# Mutations in an antibody Fv directed at a DUF1874 domain-containing protein

The target was a DUF1874 domain-containing protein from Pseudomonadota.

Target sequence: MIYLMNSAVMPAGAFGTYTYRPAAVDDLKAVLNGEHGEFQSCLGYAQNADLVEEWTGKRPAVARVTVEFKDGDRAIVMRLNSRVADPTTKGKPVSTDPKDWEIAWVEFTGAKS

Starting Fv, with each chain numbered sequentially: VH: EVQLVESGGGLVQPGGSLRLSCAASGFSIEYKRMHWVRQAPGKGLEWVGLINLLLDKTIYDPKFQDRATISADNSKNTAYLQMNSLRAEDTAVYYCARINLKVLDYWGQGTLVTVSS VL: DIQMTQSPSSLSASVGDRVTITCRASRDISGYLNWYQQKPGKAPKVLIYYADNLYEGVPSRFSGSGSGTDYTLTISSLQPEDFATYYCLQLDFSSATFGQGTKVEIK

Here is the predicted structure of the unmutated complex.
């Protein structure tokens, strides 16, 4: 399964190896276009979905779901850079400039049991 | 700082053409949809269309689709509006505006186009 | 394709008055409605975005409300600098539609 997430928070009890590698807007577009198969949106806020629409032309669902990573699952993660995050950004929409965002692939390999 | 500066307005005869420029600074037009909006003297605001450079897409209000062309030059950070077959009713101040998500948050000062014989 | 009906087209008010302006969309726009203020000879500036969020630097006497098809801009206590024309705007990924505008004049 591929998850679209606005955070890289690990679920409780998901022991294993997580690899993080850089990704770009083109990878988001490929996911939204089905080039990697089916995906599930885990975006919790409408503005994140609106941002993905601006970048890819397709609006993912807004869904507050609990992610349980299984061996071989992947995520594409988008989050504001810590250098740009501003607690006073209320009063403006989120930035649409990709330079203000970190986009990454997360790949999970479960521990053997 | 974000700035938008329109230019290219002036007096044009009916049937003529114009090309307006919108020079942007303080942000890249590649990641912001750029809109053109006009306002006839004493009238309300009227949407002309948009360009989305990232997706290589232009969209127009149907009223203008057959005679307006919106384009952009990313290397100059500039959007353009070409209008042909001008009529007196096209007399207006033409604004460019940038979008941030679904908000037109910055507007240029406008450039006046007057169509008269 | 979406029509925006703004009312009233004009109103007269005094400093200190509470002013209410409405916009109705021809279909559900899910709160993607913005409010703009325009003074003569100047470009519009945004006051309210996403129906009820106050834009940065806008005085707190301005507020927005509504959902679905019906939206309202309120000025709680009109100030001399608030005499202007106000527009609602529905804007989505591929289209934009303005209301007709409401001119707020001094009484």
């Amino acid at each position: 399964m591929i998850y679209l997430m606005n955070s890289a928070v690990m679920p409780a009890g998901a022991f294993g190896t997580y690899t993080y590698r850089p990704a770009a807007v083109d990878d988001l577009k490929a996911v939204l276009n089905g080039e990697h198969g089916e995906f599930q949106s885990c975006l919790g806020y409408a503005q994140n979905a609106d941002l993905v629409e601006e970048w890819t032309g397709k609006r993912p669902a807004v869904a507050r779901v609990t992610v349980e990573f299984k061996d071989g699952d992947r995520a594409i993660v988008m989050r504001l850079n810590s250098r740009v995050a501003d607690p006073t950004t209320k009063g403006k929409p989120v930035s649409t400039d990709p330079k203000d965002w970190e986009i990454a692939w997360v790949e999970f390999t479960g521990a053997k049991s | 700082e974000v700035q938008l500066v329109e230019s290219g307005g002036g007096l044009v005869q009916p049937g003529g053409s114009l090309r307006l420029s919108c020079a942007a600074s303080g942000f890249s037009i590649e990641y912001k949809r750029m809109h053109w909006v006009r306002q006839a003297p004493g009238k309300g605001l009227e949407w002309v269309g948009l360009i989305n450079l990232l997706l290589d897409k232009t969209i127009y209000d149907p009223k203008f689709q057959d005679r307006a062309t919106i384009s952009a030059d990313n290397s100059k950070n500039t959007a353009y509006l070409q209008m042909n077959s001008l009529r007196a009713e096209d007399t207006a101040v033409y604004y460019c505006a940038r979008i941030n998500l679904k908000v037109l948050d910055y507007w240029g000062q406008g450039t006046l186009v007057t169509v008269s014989s | 394709d979406i029509q925006m009906t703004q009312s009233p087209s004009s109103l007269s008010a005094s400093v200190g008055d509470r002013v209410t302006i409405t916009c109705r969309a021809s279909r559900d726009i899910s709160g993607y409605l913005n409010w703009y203020q325009q003074k003569p000879g100047k470009a519009p500036k945004v006051l309210i975005y996403y129906a009820d969020n106050l834009y940065e630097g806008v005085p707190s006497r301005f507020s927005g409300s509504g959902s679905g098809t019906d939206y309202t801009l309120t000025i709680s206590s009109l100030q001399p600098e608030d005499f202007a024309t106000y527009y609602c705007l529905q804007l989505d990924f591929s289209s934009a539609t303005f209301g007709q505008g409401t001119k707020v004049e001094i009484k």

All structures and outcomes here were computed, and none was measured in a laboratory.

## CDR-L2 and target K92

The first mutant was light-chain Y55A, which replaced a CDR-L2 tyrosine lying against target K92. Its predicted binding fell below that of the starting design, which remained the current lead. Alanine made no stable contact, light-chain Y49 lost its hydrogen bond to the target K92 backbone, and heavy-chain L101 and V103 came away from target P93. The ring probably supported neighbouring contacts as well as its own.

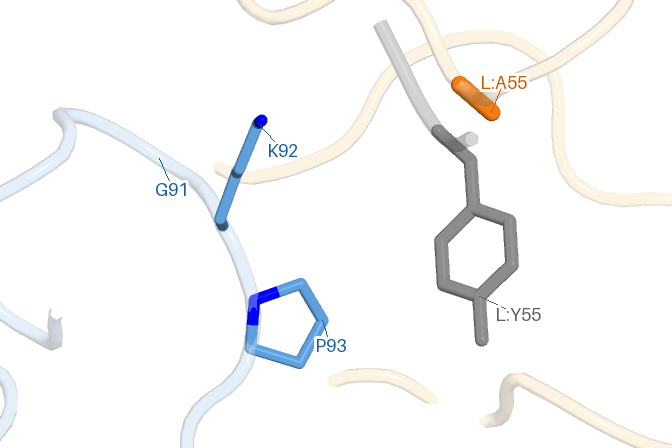
Light-chain Y55A near target G91, K92 and P93, with the old side chain in gray, the new one in orange and target residues in blue. Dashes in these pictures mark polar contacts in a single prediction; the text counts only contacts that most of the models share.

Light-chain Y55T put threonine in place of the same ring. The prediction was reduced binding. Threonine only grazed target K92, and light-chain E56 lost its salt bridge to that lysine and its backbone hydrogen bond to target G91. New contacts elsewhere did not compensate, suggesting that this site needed a larger side chain.

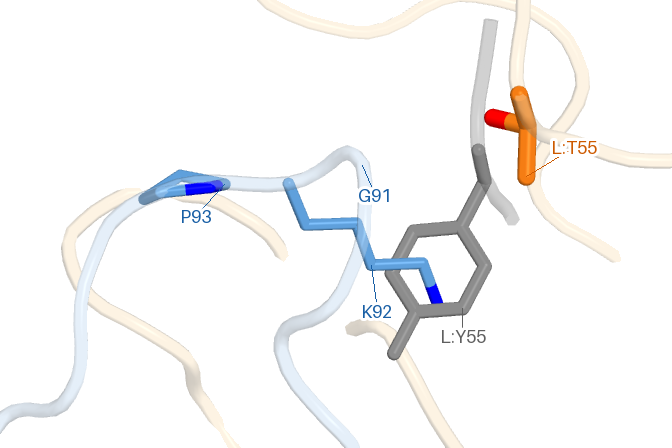
Light-chain Y55T near target G91, K92 and P93.

## Heavy-chain loops at target T96 and E54

Heavy-chain N100P altered a CDR-H3 asparagine that lightly touched the target loop from P93 to T96. Carrying it, the binder was predicted to bind far worse than the current lead. No reliable pose was obtained. Proline restricts the backbone and lacks an amide hydrogen, so it may have distorted CDR-H3.

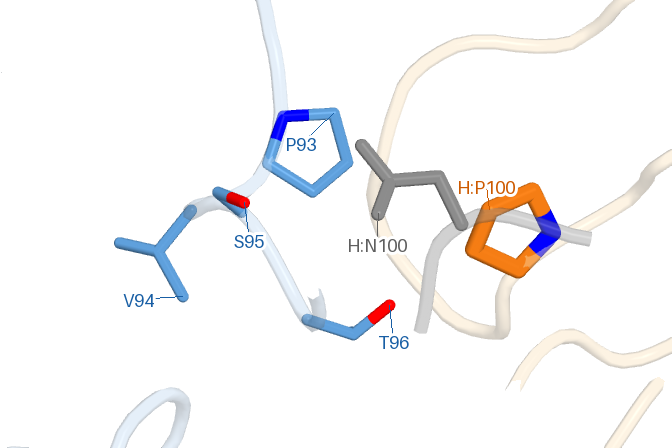
Heavy-chain N100P, overlaid on the earlier design's pose, near target P93 to T96.

Heavy-chain K32S shortened a CDR-H1 lysine that hydrogen-bonded to target T96. The mutant outperformed the current lead in predicted binding and replaced it. Serine barely reached T96, so the contacts did not explain the gain. A small, neutral residue may simply have been easier to accommodate.

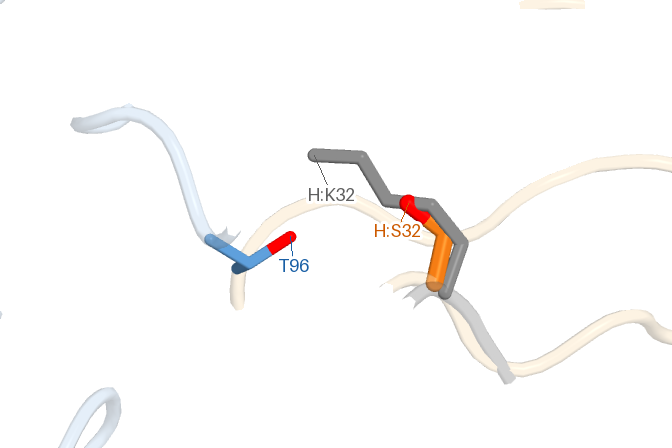
Heavy-chain K32S near target T96.

Heavy-chain N100Q lengthened the asparagine beside target P93 to T96 by one methylene. The prediction was enhanced binding, and this mutant, which retained K32S, became the current lead. Glutamine hydrogen-bonded to target T96, plausibly because its amide could reach farther.

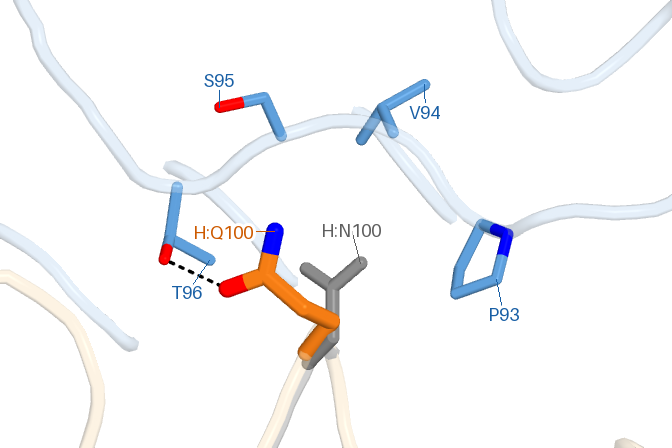
Heavy-chain N100Q near target P93 to T96.

Heavy-chain R33K exchanged the CDR-H1 arginine that formed a salt bridge with target E54. With lysine there, the binder was expected to bind worse than the current lead. The bridge persisted and heavy-chain Q100 gained contact with target P93, but light-chain F93 lost its packing on E54. Charge alone seemed insufficient, and arginine's broad guanidinium group may have held the glutamate in a better position.

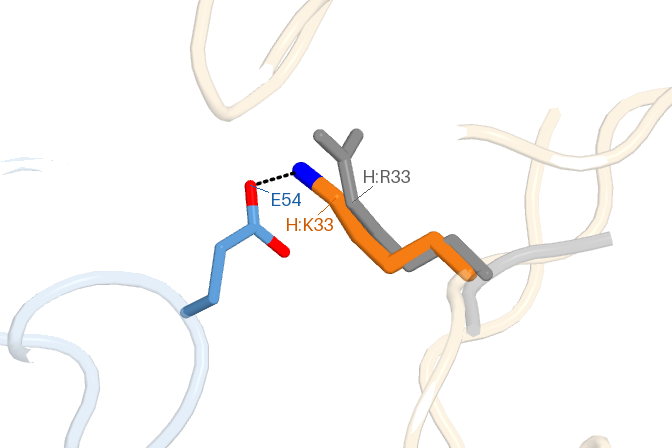
Heavy-chain R33K near target E54.

## Contacts along target G91 to K99 and the acidic helix

Light-chain Y49V replaced a framework tyrosine that lay along target G91, K92 and P93 and hydrogen-bonded to the K92 backbone. Its predicted binding trailed that of the current lead. Valine only brushed G91, and light-chain E56 shifted its backbone hydrogen bond from target G91 to K90. Without the ring and hydroxyl, the loop apparently sat differently.

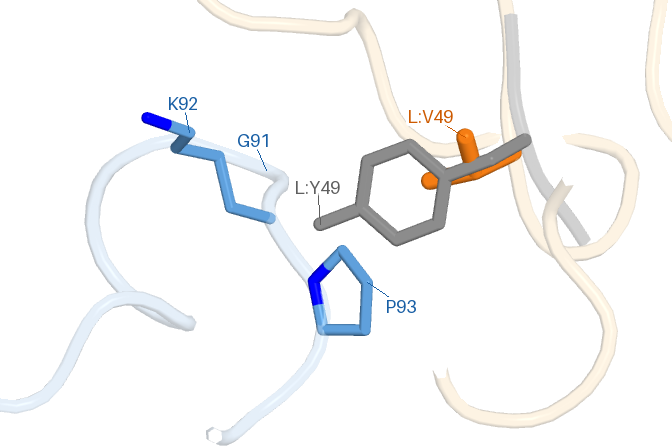
Light-chain Y49V near target G91, K92 and P93.

Heavy-chain Y31R changed a CDR-H1 tyrosine that rested on target P98 and made a backbone hydrogen bond to target T96. Predicted binding was sharply reduced. Arginine packed along target D97 to K99 and formed a salt bridge with D97, but the T96 bond disappeared. That loss, together with a positive charge close to K99, probably outweighed the new bridge.

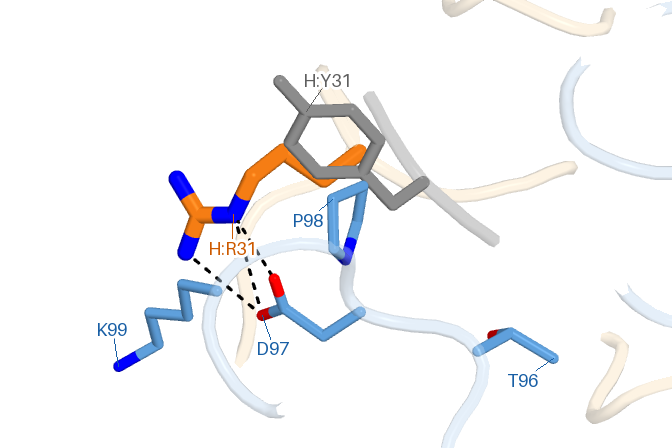
Heavy-chain Y31R near target T96 to K99.

Light-chain Y55V substituted valine for the tyrosine on target K92. Carrying it, the binder was predicted to bind far worse than the current lead. Valine barely met target G91, and light-chain E56 lost its backbone bond to that residue, although light-chain Y49 gained one. As with alanine and threonine, a short side chain seemed unable to cover K92, but the contacts did not explain the larger penalty.

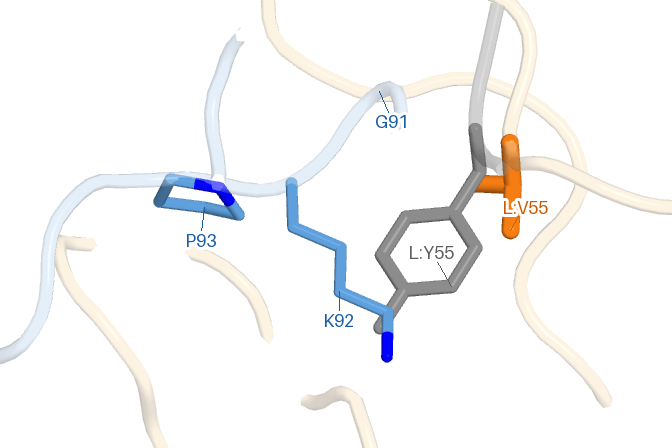
Light-chain Y55V near target G91, K92 and P93.

Heavy-chain Y31H placed a smaller, more polar ring at the position touching target T96 and P98. The mutant underperformed the current lead in predicted binding. Histidine packed on target D97 and P98 and hydrogen-bonded to D97, but the backbone bond to T96 was lost, as was contact between light-chain F93 and target E54. The D97 bond appeared to be a poor substitute.

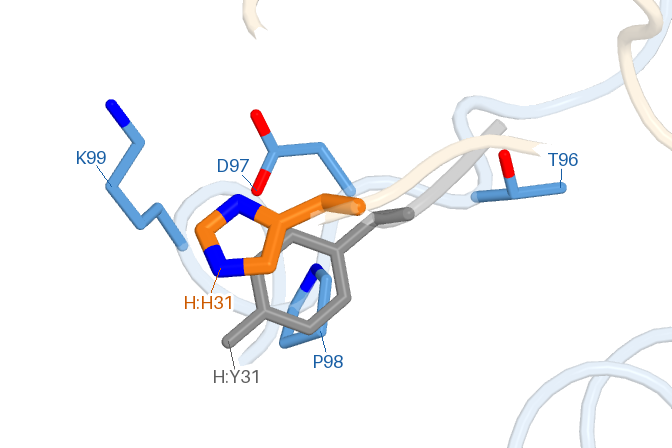
Heavy-chain Y31H near target T96 to K99.

Heavy-chain K102F replaced a CDR-H3 lysine that formed salt bridges with target D50 and E53 while lying near the like charge of target R59. The prediction was a large loss of binding. Phenylalanine packed on D50 but could pair with neither carboxylate. Those bridges likely mattered much more than any repulsion from R59.

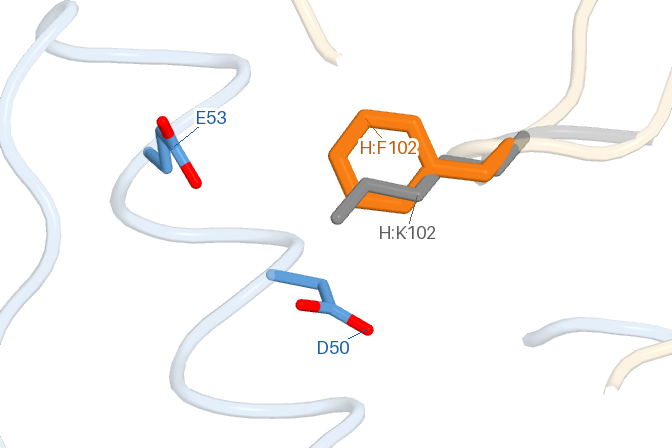
Heavy-chain K102F near target D50 and E53.

Heavy-chain Y31N exchanged the tyrosine at target T96 and P98 for a small amide. With this mutation, the binder was expected to bind worse than the current lead. Asparagine reproduced the histidine pattern, bonding to target D97 and giving up T96. A large aromatic side chain might therefore help position the backbone for the T96 bond.

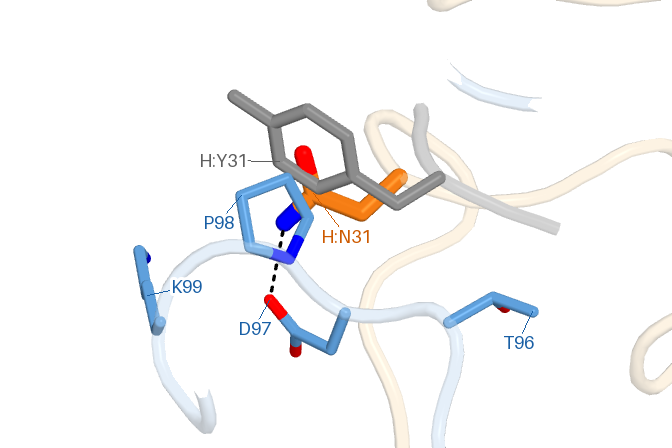
Heavy-chain Y31N near target T96 to K99.

## The base of CDR-H3 and the surrounding loops

Heavy-chain I99N changed a CDR-H3 isoleucine that had no stable target contact. Its predicted binding surpassed that of the current lead, and it was carried forward with K32S and N100Q. Asparagine only grazed target E54, but heavy-chain Q100 gained packing on target P93, and light-chain Y49 and Y50 gained hydrogen bonds to the target G91 backbone and D50, respectively. Heavy-chain V103 left P93. The benefit was probably indirect, arising from a small adjustment of the surrounding interface.

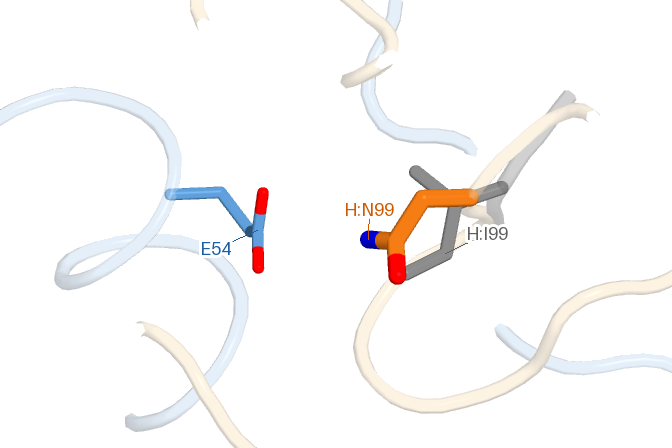
Heavy-chain I99N near target E54.

Light-chain L54Y enlarged a CDR-L2 leucine that scarcely touched target G91. Predicted binding was essentially unchanged, and the mutation was not retained. Tyrosine made the same marginal contact, suggesting that the extra bulk lay outside the interface.

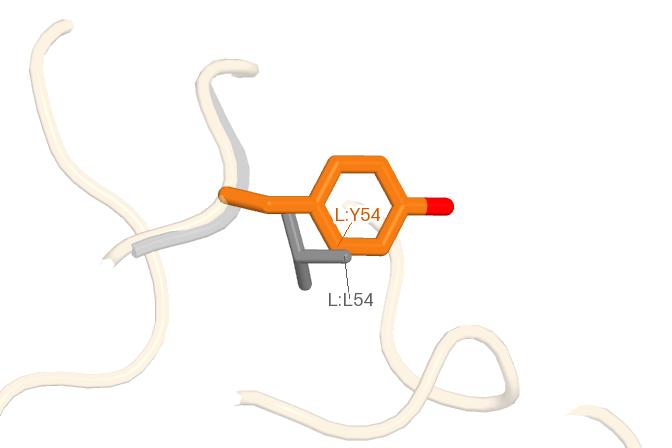
Light-chain L54Y, with no target residue close enough to be drawn.

Heavy-chain Y31W introduced a larger ring at the position contacting target T96 and P98. Carrying it, the binder was predicted to bind about as well as the current lead, which stayed in place. Tryptophan kept the T96 backbone bond and packed on target W55, D97 and P98, while light-chain Y49 lost its bond to target G91. It was the only substitute here to preserve both the T96 bond and predicted binding, supporting a link between them.

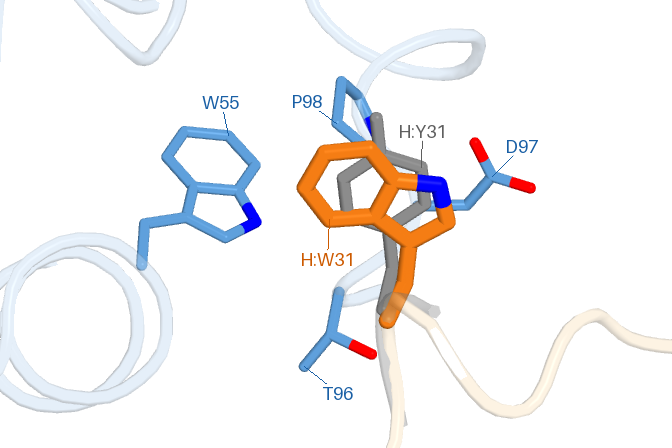
Heavy-chain Y31W near target W55, T96, D97 and P98.

Heavy-chain N99R put a long, positive side chain where asparagine had grazed target E54. The mutant fell short of the current lead in predicted binding. Arginine formed a salt bridge with E54, but light-chain F93 lost contact with that residue, heavy-chain Q100 left target P93, and light-chain Y49 lost its bond to target G91. Arginine may have crowded a site already served by heavy-chain R33.

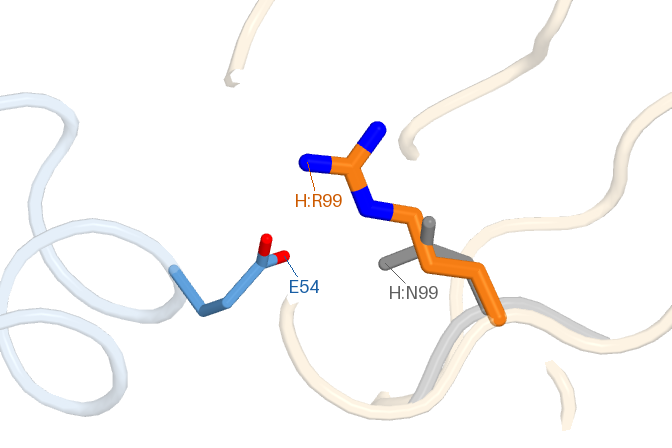
Heavy-chain N99R near target E54.

Light-chain Y49E replaced the tyrosine that covered target G91 to P93 and now hydrogen-bonded to the G91 backbone. The prediction was greatly reduced binding. Glutamate made no stable contact, and heavy-chain Q100 and L101 lost their packing on target P93 and Q47, respectively. A new salt bridge from heavy-chain K102 to target E54 did not compensate. As with valine, the missing ring probably left the target loop poorly supported.

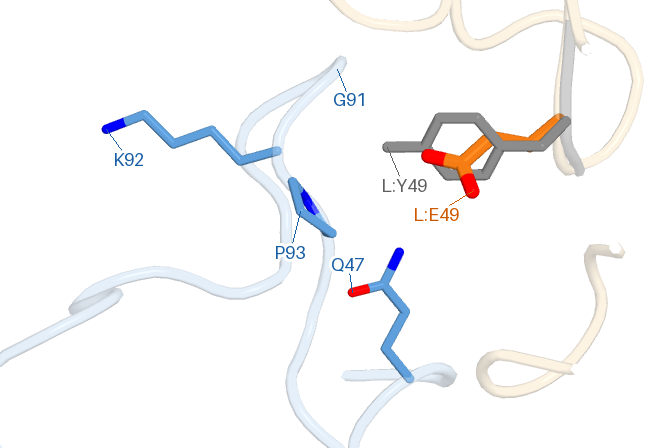
Light-chain Y49E near target Q47, G91, K92 and P93.

Light-chain Y32F removed the hydroxyl from a CDR-L1 tyrosine that packed on target D50 and hydrogen-bonded to D50 and target R59. With this mutation, the binder was expected to bind like the current lead, and tyrosine was kept. Phenylalanine barely touched either residue, while light-chain Y50 gained packing on D50 and heavy-chain Y31 on target D97. The hydrogen bonds either contributed little or were offset by these gains.

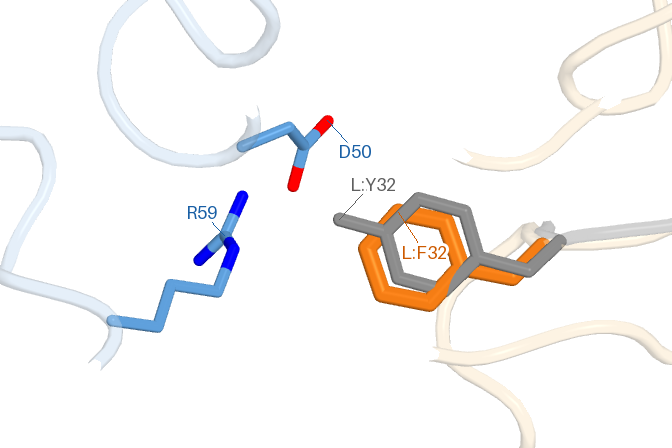
Light-chain Y32F near target D50 and R59.

## The whole interface

The best design carried heavy-chain K32S, I99N and N100Q. It was predicted to bind far better than the starting Fv, with a confidently modelled interface.

Final sequence: VH: EVQLVESGGGLVQPGGSLRLSCAASGFSIEYSRMHWVRQAPGKGLEWVGLINLLLDKTIYDPKFQDRATISADNSKNTAYLQMNSLRAEDTAVYYCARNQLKVLDYWGQGTLVTVSS VL: DIQMTQSPSSLSASVGDRVTITCRASRDISGYLNWYQQKPGKAPKVLIYYADNLYEGVPSRFSGSGSGTDYTLTISSLQPEDFATYYCLQLDFSSATFGQGTKVEIK

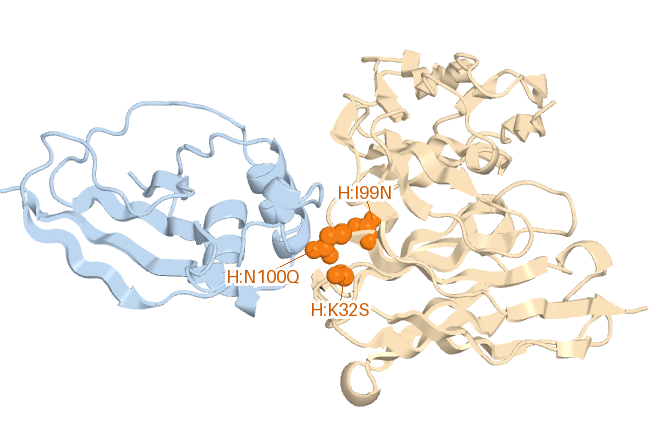
The final complex, with the target in pale blue, the binder in pale orange and the side chains that differ from the start as orange spheres.

The predictions favored positive charge against the target's acidic helix, with heavy-chain K102 pairing with D50 and E53, and heavy-chain R33, in preference to lysine, pairing with E54. Along the target's G91 to P93 loop they favored tyrosines at light-chain 49 and 55. At heavy-chain 31, either tyrosine or tryptophan covered target P98 and preserved the backbone bond to T96. Heavy-chain L101 packed between the helix and loop, although it was never varied.

Neutral polar residues were favored at heavy-chain 32, 99 and 100. In the final model, S32 hydrogen-bonded to target T96, and Q100 packed on target P93 and bonded to the V94 backbone. Light-chain 54 tolerated tyrosine, and light-chain 32 tolerated phenylalanine.

The predictions disfavored replacing light-chain Y49 or Y55 with short or acidic residues of the kinds tested, proline at heavy-chain 100, and loss of the charge at heavy-chain 102. They also disfavored new polar contacts that displaced existing ones, as with arginine, histidine or asparagine at heavy-chain 31 and arginine at heavy-chain 99.